The target is cytochrome c from Alcaligenaceae, possibly a single domain of it: MKFAFAFAGLSLLVSSAAWANDAQLQRGKELFVSKAVPACAVCHTLKDAGSQGAIGPNLDELKPSADRIMKVLKDGMGAMPSFANSLSQEDMEAVTAYVVKSTGQ

The starting nanobody, numbered sequentially along its chain, was: QVKLEESGGGLVQAGGSLRLSCAASERLSSDDEMAWFRQAPGAEREFVAVIKWDGGRTYYADSVKGRFTISRDNAKVTVYLQMNNLKREDTAVYFCAVAVVLRPEGRLRVRRYWGQGTQVTVSS

This is the structural model for those sequences.
């Protein structure tokens, strides 16, 4: 009789986190494939986006950290432009979340 | 499959101008974009300019901003790169690219196609 009482609270927390991430991930994918200028998919390989870019790194192989992606989006790097003037902080976070999720992190 | 045909490359003196053209074999939608990239000898291919096919938004690499202008002709499905005040560091093979946005069953996919490249050589 002592096994039935310990489970309701944990399930609710997981459900809330999953919903918030889904909206952000959808926005991130839209930015990656089309809404960013230039679109990230033009230069980068990312299997989930159906992109096969050779200009920039293959993101499935690189598996960049969230902090690395944010820094590069803000500052640019080499041939990759800065997006700080064309994407909001929220949009840069959405792209970052999408890339992290899509690369298996 | 979208085929891209580039033209307009050649030899030009520093300070001169060239206009590149790139024609696509299929119509594009408003979410699609066309871009120019370039690759100098021994360097990685780098972004130059992009235009969204809705005709609104453009973006330029810092190294060409104010000197290069990207434009399009929707009816001819052609993108242009007007290059002014050319410098020796602009010497490269220039590649046209198109990103076609697809929504099979509502899921976003992108296909990218490249032209064969056209040589631009800027002499002093």
């Amino acid at each position: 009789m002592k096994f039935a009482f310990a489970f309701a609270g944990l399930s609710l927390l997981v459900s809330s986190a999953a919903w918030a991430n889904d909206a952000q991930l959808q926005r991130g994918k839209e930015l990656f494939v089309s809404k960013a200028v230039p679109a990230c998919a033009v230069c980068h390989t990312l299997k989930d986006a159906g992109s096969q870019g050779a200009i920039g790194p293959n993101l499935d192989e690189l598996k960049p950290s969230a902090d690395r992606i944010m820094k590069v989006l803000k500052d640019g790097m080499g041939a990759m432009p800065s997006f700080a003037n064309s994407l909001s902080q929220e949009d840069m976070e959405a792209v970052t979340a999408y890339v992290v999720k899509s690369t298996g992190q | 499959q979208v085929k891209l045909e580039e033209s307009g490359g050649g030899l030009v003196q520093a300070g001169g101008s060239l206009r590149l053209s790139c024609a696509a074999s299929e119509r594009l939608s408003s979410d699609d974009e066309m871009a120019w990239f370039r690759q100098a000898p021994g360097a990685e291919r780098e972004f130059v300019a992009v235009i969204k096919w809705d005709g609104g938004r453009t973006y330029y690499a810092d190294s060409v901003k104010g000197r290069f202008t990207i434009s399009r002709d929707n009816a001819k499905v052609t993108v242009y790169l007007q290059m002014n005040n050319l410098k020796r560091e602009d010497t490269a093979v220039y590649f046209c690219a198109v990103a076609v946005v697809l929504r099979p069953e509502g899921r976003l996919r992108v296909r990218r196609y490249w032209g064969q490249g056209t040589q631009v050589t800027v002499s002093s």

Every structure here was computed, and every verdict on binding is a prediction drawn from a modeled interface rather than a measurement.

The first mutant, Asp31Gln/Val110Tyr/Arg112Trp, was predicted to impair binding. It removed a charge from CDR1 and put two bulky aromatics into CDR3. Neither it nor the starting nanobody settled reliably on the target, so contacts could not explain the difference.

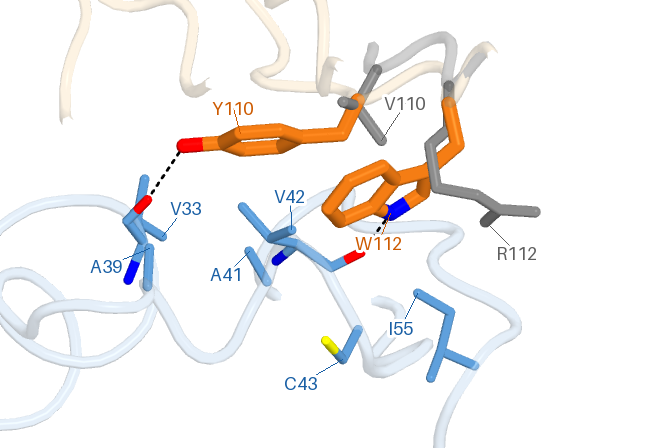
Val110Tyr/Arg112Trp near target Val33, Ala41 and Val42, with the old binder laid onto the new pose, old side chains in gray, new ones in orange and target residues in blue. Dashes in these pictures mark polar contacts in a single prediction; the text goes by what most predictions agree on, which may be fewer bonds.

Lys52Arg/Arg57Ile, in CDR2, was less likely to bind than the starting design, by the model. It exchanged one basic side chain for another and made a second hydrophobic. The pose stayed uncertain, leaving no structural explanation.

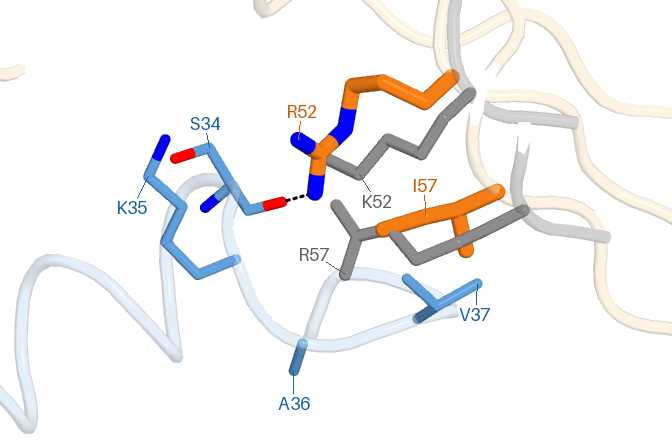
Lys52Arg/Arg57Ile beside target residues Ser34 to Val37.

Thr58Val/Arg109Thr was predicted to improve binding and became the current lead. The nanobody now had a well-defined pose, in which Thr109 in CDR3 hydrogen bonded to the backbone of target Ala49 and Val58 in CDR2 just grazed target Val37. Shedding a positive charge near target Lys29 may have helped, but the two mutations were not tested apart.

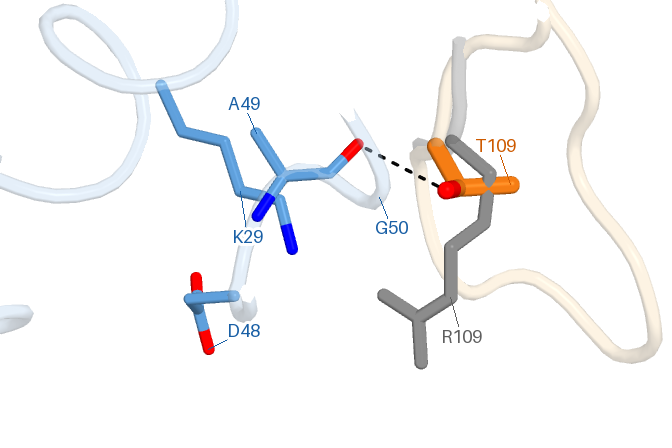
Arg109Thr with target Lys29, Asp48, Ala49 and Gly50.

With Glu33Val/Tyr59Val, the model made binding less likely. In the current lead, Glu33 in CDR1 hydrogen bonded to the backbone of target Ala39, and Tyr59 in CDR2 lay against target Val37, Pro38 and Pro81. Valine offers neither a polar tip nor a broad ring, and the mutant could no longer be placed with confidence.

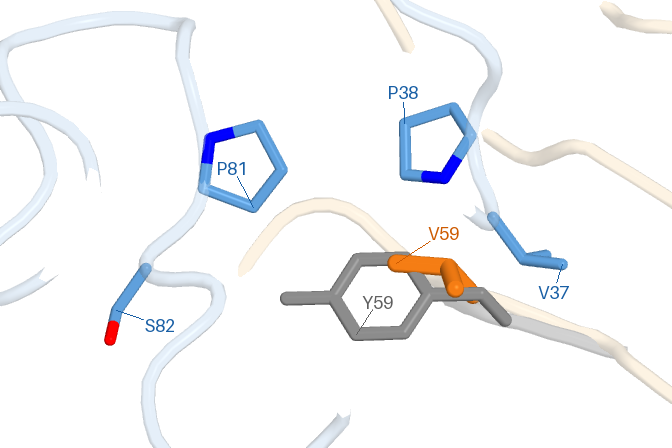
Tyr59Val near target Val37, Pro38 and Pro81.

Arg57Gln/Tyr59Leu was also predicted to impair binding. Arg57 in CDR2 had rested on target Val37 and hydrogen bonded to the backbone of target Lys35, while Tyr59 covered the two prolines. With both side chains shortened, the pose again became uncertain, and either change could have been responsible.

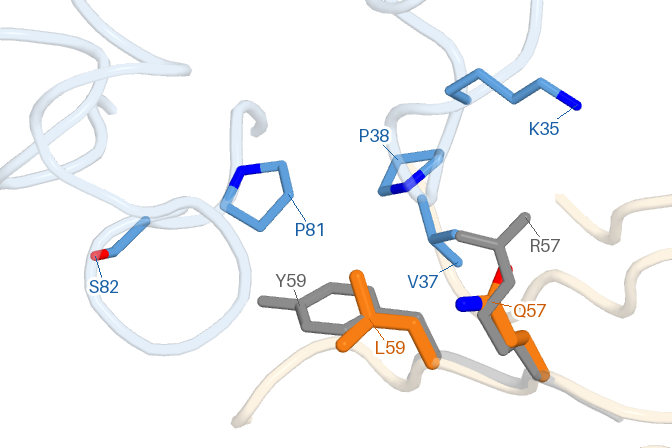
Arg57Gln/Tyr59Leu with target Lys35, Val37, Pro38 and Pro81.

Glu33Gln/Thr109Lys/Val110Ala was far more likely to bind, by the model, and all three mutations were carried forward. Where Glu33 had reached only the backbone of target Ala39, Gln33 hydrogen bonded to that of Ser34, Ala36 and Ala39 and nestled against Ala39 and Val42. An amide can donate hydrogen bonds to backbone carbonyls, which a carboxylate cannot.

In CDR3, Ala110 gave up valine's packing against target Ala41 and Ser51 but still touched target Val33. Its backbone now paired with target Ser51 as well as Ala49, perhaps because a smaller side chain let the chains draw closer. Lys109 leaned on target Ala49 and bonded to the backbone of Asp48, though it brought a like charge near target Lys29. The gain belonged to the three mutations together.

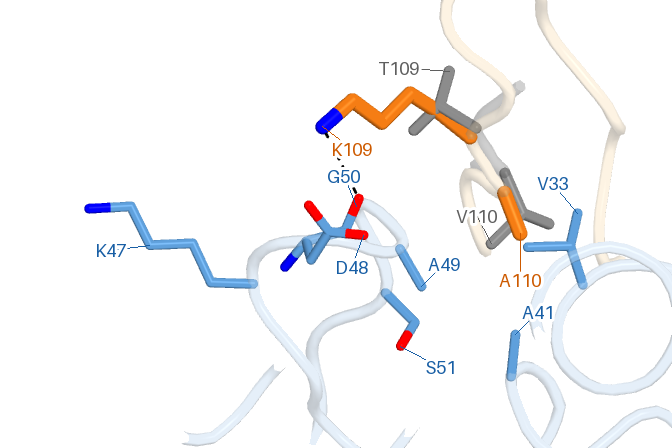
Thr109Lys/Val110Ala with target Val33, Asp48, Ala49 and Ser51.

Asp31Asn/Leu108Trp left predicted binding about the same, and the current lead stayed. Asn31 made a backbone hydrogen bond to target Ser34, which Asp31 had only brushed. Trp108 in CDR3 kept leucine's contacts with target Lys29, Glu30 and Val33, spread onto Ser34 and Lys35, and hydrogen bonded to Glu30. The binder's Lys52 and Val101 also gained contacts with Ser34, yet the fuller interface brought no clear benefit.

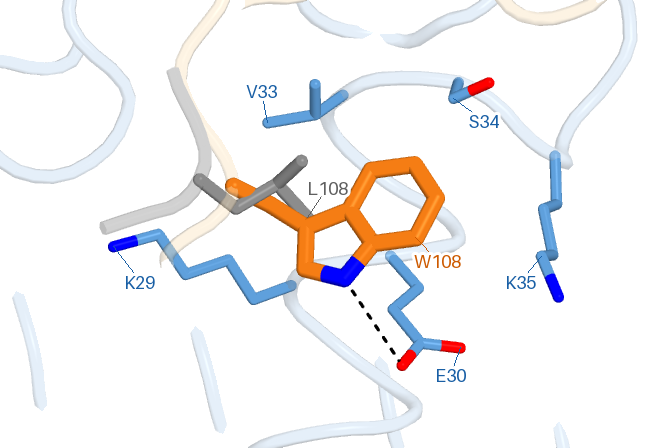
Leu108Trp against target Lys29, Glu30, Val33, Ser34 and Lys35.

For Tyr59Ser/Lys109Arg/Arg112Leu, the model saw no real change in the likelihood of binding. Arg112 in CDR3 had hydrogen bonded to the backbone of target Ala41, Val42, Cys43 and Gln52, whereas leucine merely packed against Val42. Ser59 left the prolines for target Val37, and Ala110 lost its bond to target Ser51. Arg109 lay on target Ala49 and Gly50, without the Asp48 bond or the close approach to Lys29. That relief may have offset the losses, but the contacts did not really explain the tie. The mutant was not kept.

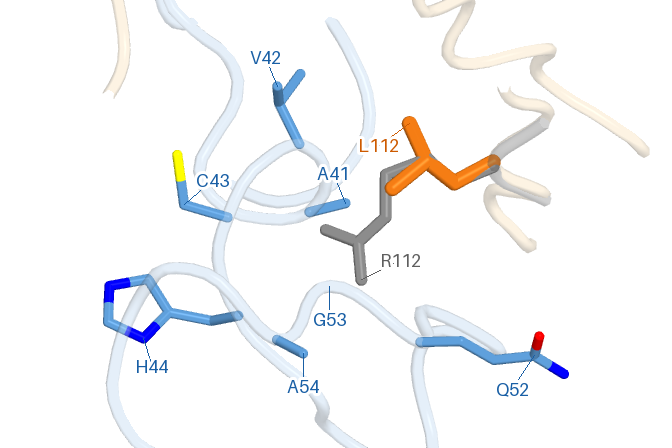
Arg112Leu near target Ala41, Val42, Cys43 and Gln52.

Gln33Leu/Tyr59Phe was predicted to impair binding severely. Phe59 covered target Pro38 and Pro81 just as tyrosine had. Leu33, however, kept only the contact with target Val42 and lost all of glutamine's hydrogen bonds, while the binder's Lys52 slipped off target Val37. The likelier cause was therefore position 33, where a hydrocarbon side chain could not satisfy the target's backbone.

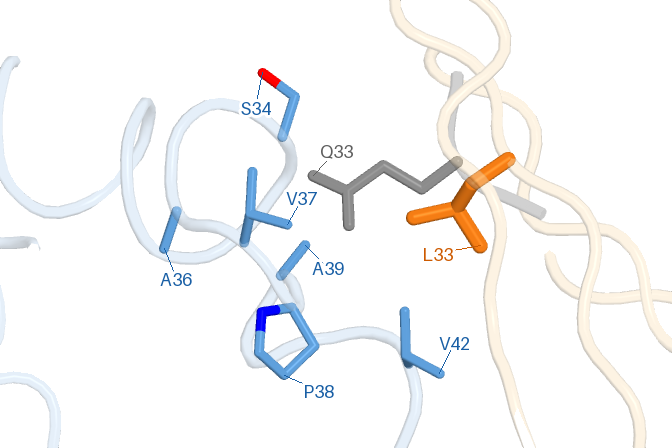
Gln33Leu with target Ser34, Ala36, Ala39 and Val42.

Val101Asp/Arg112Lys, both in CDR3, made the nanobody much less likely to bind, by the model. Asp101 hydrogen bonded to target Ser34 but abandoned valine's packing on target Val33. Lys112 bonded only to the backbone of target Val42, and Ala110 lost its link to target Ser51. Since leucine at 112 had been tolerated in another combination, a charge beside the hydrophobic Val33 was a plausible part of the cost.

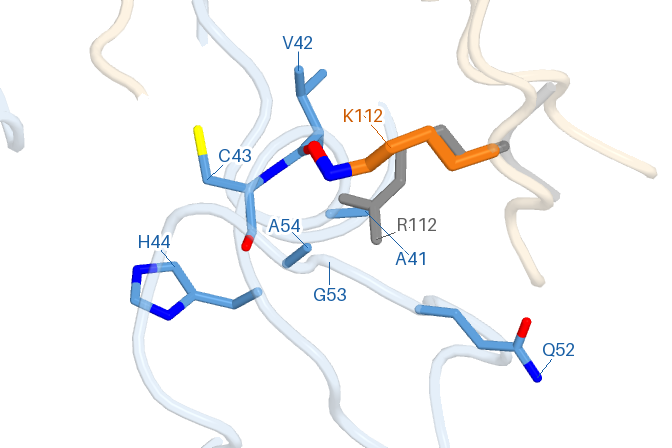
Arg112Lys near target Ala41, Val42, Cys43 and Gln52.

The prediction for Tyr59Leu/Val101Leu/Arg112Ser was impaired binding. Leu101 stayed on target Val33 and reached Ser34, but Ser112 held only target Val42, and Leu59 moved from the prolines to target Val37. The binder's Phe47 took over the prolines and its Val50 met Val37. This extra packing apparently did not make up for what was lost.

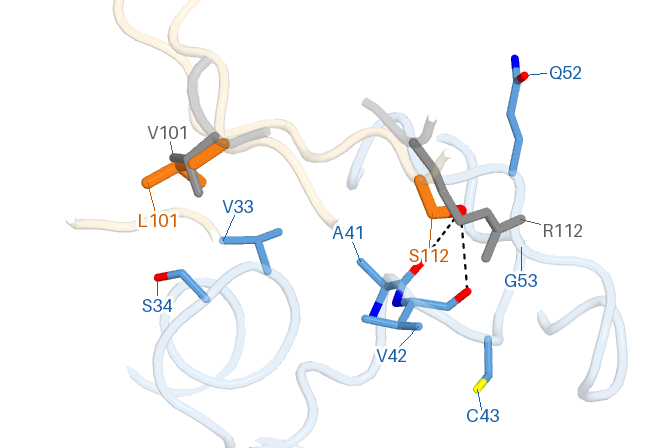
Val101Leu/Arg112Ser with target Val33, Ser34, Val42 and Gln52.

Lys52Trp/Leu108Thr was far less likely to bind, by the model, and had no dependable pose. Lys52 in CDR2 had bonded to the backbone of target Ser34 and rested on Val37, a job probably ill suited to a rigid indole. Threonine also offered less hydrophobic surface than Leu108 had laid against target Lys29, Glu30 and Val33.

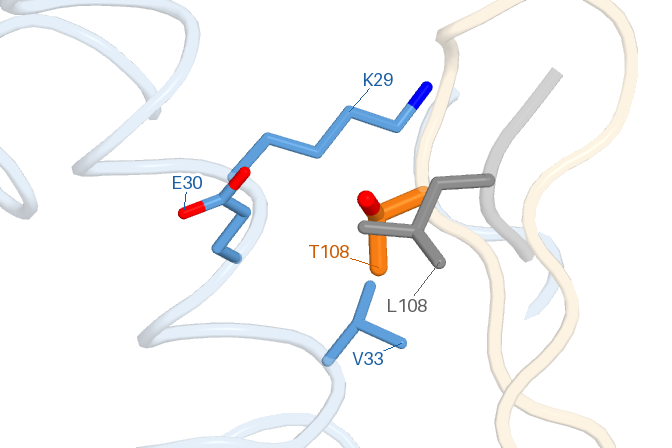
Leu108Thr near target Lys29, Glu30 and Val33, with the mutant laid onto the earlier design's pose.

Val101Gln/Arg112Ser was predicted to impair binding. Gln101 traded packing against target Val33 for a hydrogen bond to its backbone. Ser112 only skimmed target Ala41, Val42, Gln52 and Gly53, seemingly too short to bridge them as arginine had.

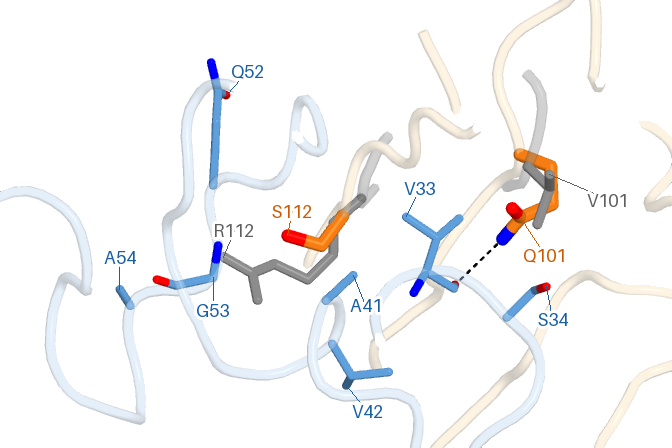
Val101Gln/Arg112Ser with target Val33, Val42, Gln52 and Gly53.

The model judged Gln33Asp/Ala110Gln much less likely to bind, and could not position it reliably. Aspartate is shorter than glutamine and cannot donate its hydrogen bonds to target Ser34, Ala36 and Ala39. Gln110 may also have crowded the spot where the binder's backbone had paired with target Ala49 and Ser51.

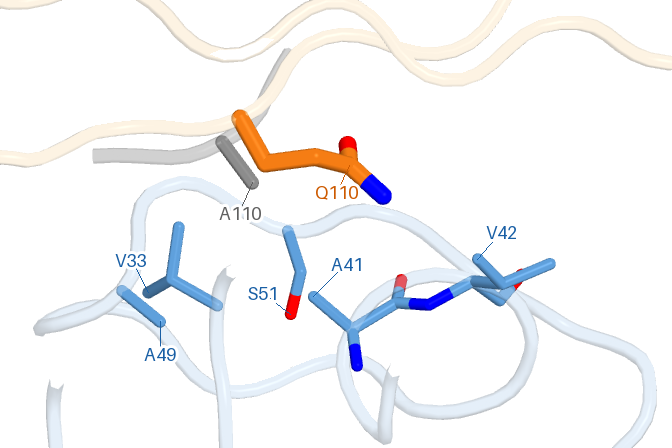
Ala110Gln among target Val33, Ala41, Ala49 and Ser51.

A large predicted impairment followed Arg57His/Arg112Tyr. His57 stayed against target Val37, as arginine had, although the binder's Lys52 lost its contact there. Tyr112 lay along target Ser51, Gln52 and Gly53 and bonded to the backbone of the latter two, but let go of Ala41, Val42 and Cys43. Losing Val42, which even leucine had reached, may have mattered.

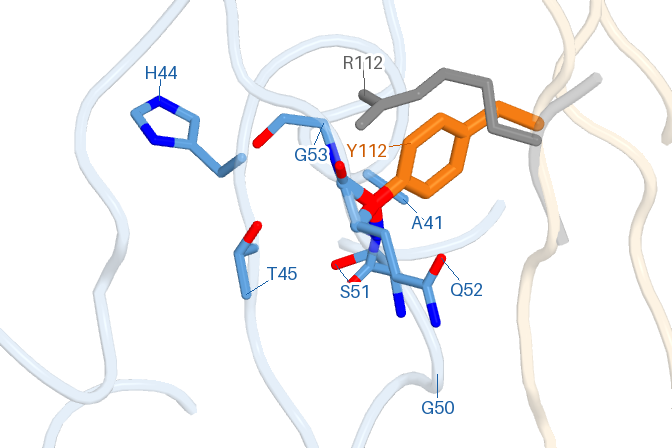
Arg112Tyr near target Ala41, Ser51, Gln52 and Gly53.

Arg107Asp/Leu108Ile was predicted to improve binding and became the current lead. Arg107 in CDR3 had made no lasting contact, whereas Asp107 formed a salt bridge with target Lys29. Ile108 preserved leucine's packing and its backbone bond to Lys29. Elsewhere, the binder's Arg103 paired with target Glu30, and Asp31 and Lys52 gained hydrogen bonds to target Ser34. Better charge matching was the most plausible explanation, though Asp107 was never tested alone.

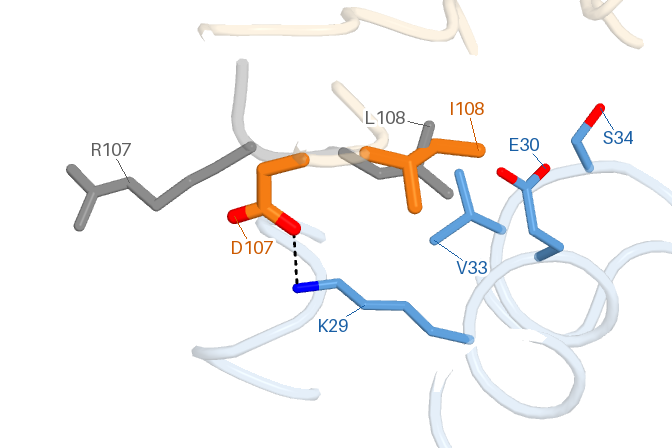
Arg107Asp/Leu108Ile with target Lys29, Glu30, Val33 and Ser34.

Val100Ala/Arg112Leu was about as likely to bind as the current lead, by the model, and was not adopted. Position 100 in CDR3 made no stable contact with either side chain. Leu112 lost arginine's hydrogen bonds and only lightly touched target Val42, Gln52 and Gly53, while the framework's Trp114 came off target Ile55. The contacts did not explain why this cost so little.

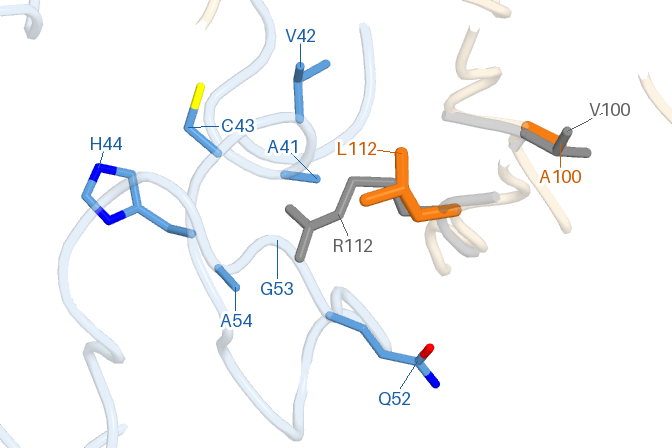
Val100Ala/Arg112Leu with target Val42, Gln52 and Gly53.

The best design overall carried Glu33Gln/Thr58Val/Arg107Asp/Leu108Ile/Arg109Lys/Val110Ala. It had a confidently modeled interface and was predicted to be far more likely to bind than the start.

Its sequence was: QVKLEESGGGLVQAGGSLRLSCAASERLSSDDQMAWFRQAPGAEREFVAVIKWDGGRVYYADSVKGRFTISRDNAKVTVYLQMNNLKREDTAVYFCAVAVVLRPEGDIKARRYWGQGTQVTVSS

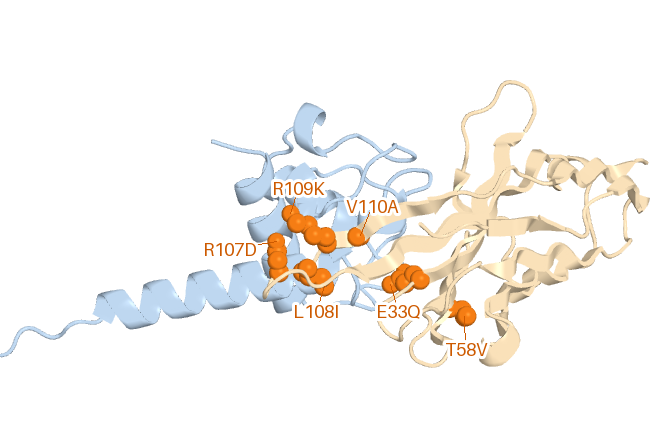
The final complex, with the target in pale blue, the binder in pale orange and side chains that differ from the start as orange spheres.

For this target, the predictions favored a binder that satisfied exposed backbone. That meant glutamine at binder position 33, facing target Ser34, Ala36 and Ala39, and a small residue at 110, where the main chain paired with target Ala49 and Ser51. Along the target's Lys29 to Val33 helix, they favored an acid at 107 opposite Lys29, Arg103 opposite Glu30, a sizable hydrophobe at 108 and valine at 101.

The favored design also kept Lys52 on target Ser34 and Val37, Arg57 on Val37 and Tyr59 on the two prolines, with the framework's Phe37, Arg45 and Trp114 around target Ile55. Arg112 bonded widely to target backbone, but neither it nor Tyr59 appeared indispensable, since mutants with Leu112, including one with Ser59, held level.

The predictions disfavored mutants with an acid or aliphatic residue at 33, a polar residue at 101, tryptophan at 52, threonine at 108, a large side chain at 110, or serine, lysine or an aromatic at 112. Each came with other mutations, so these were warnings about combinations rather than isolated effects.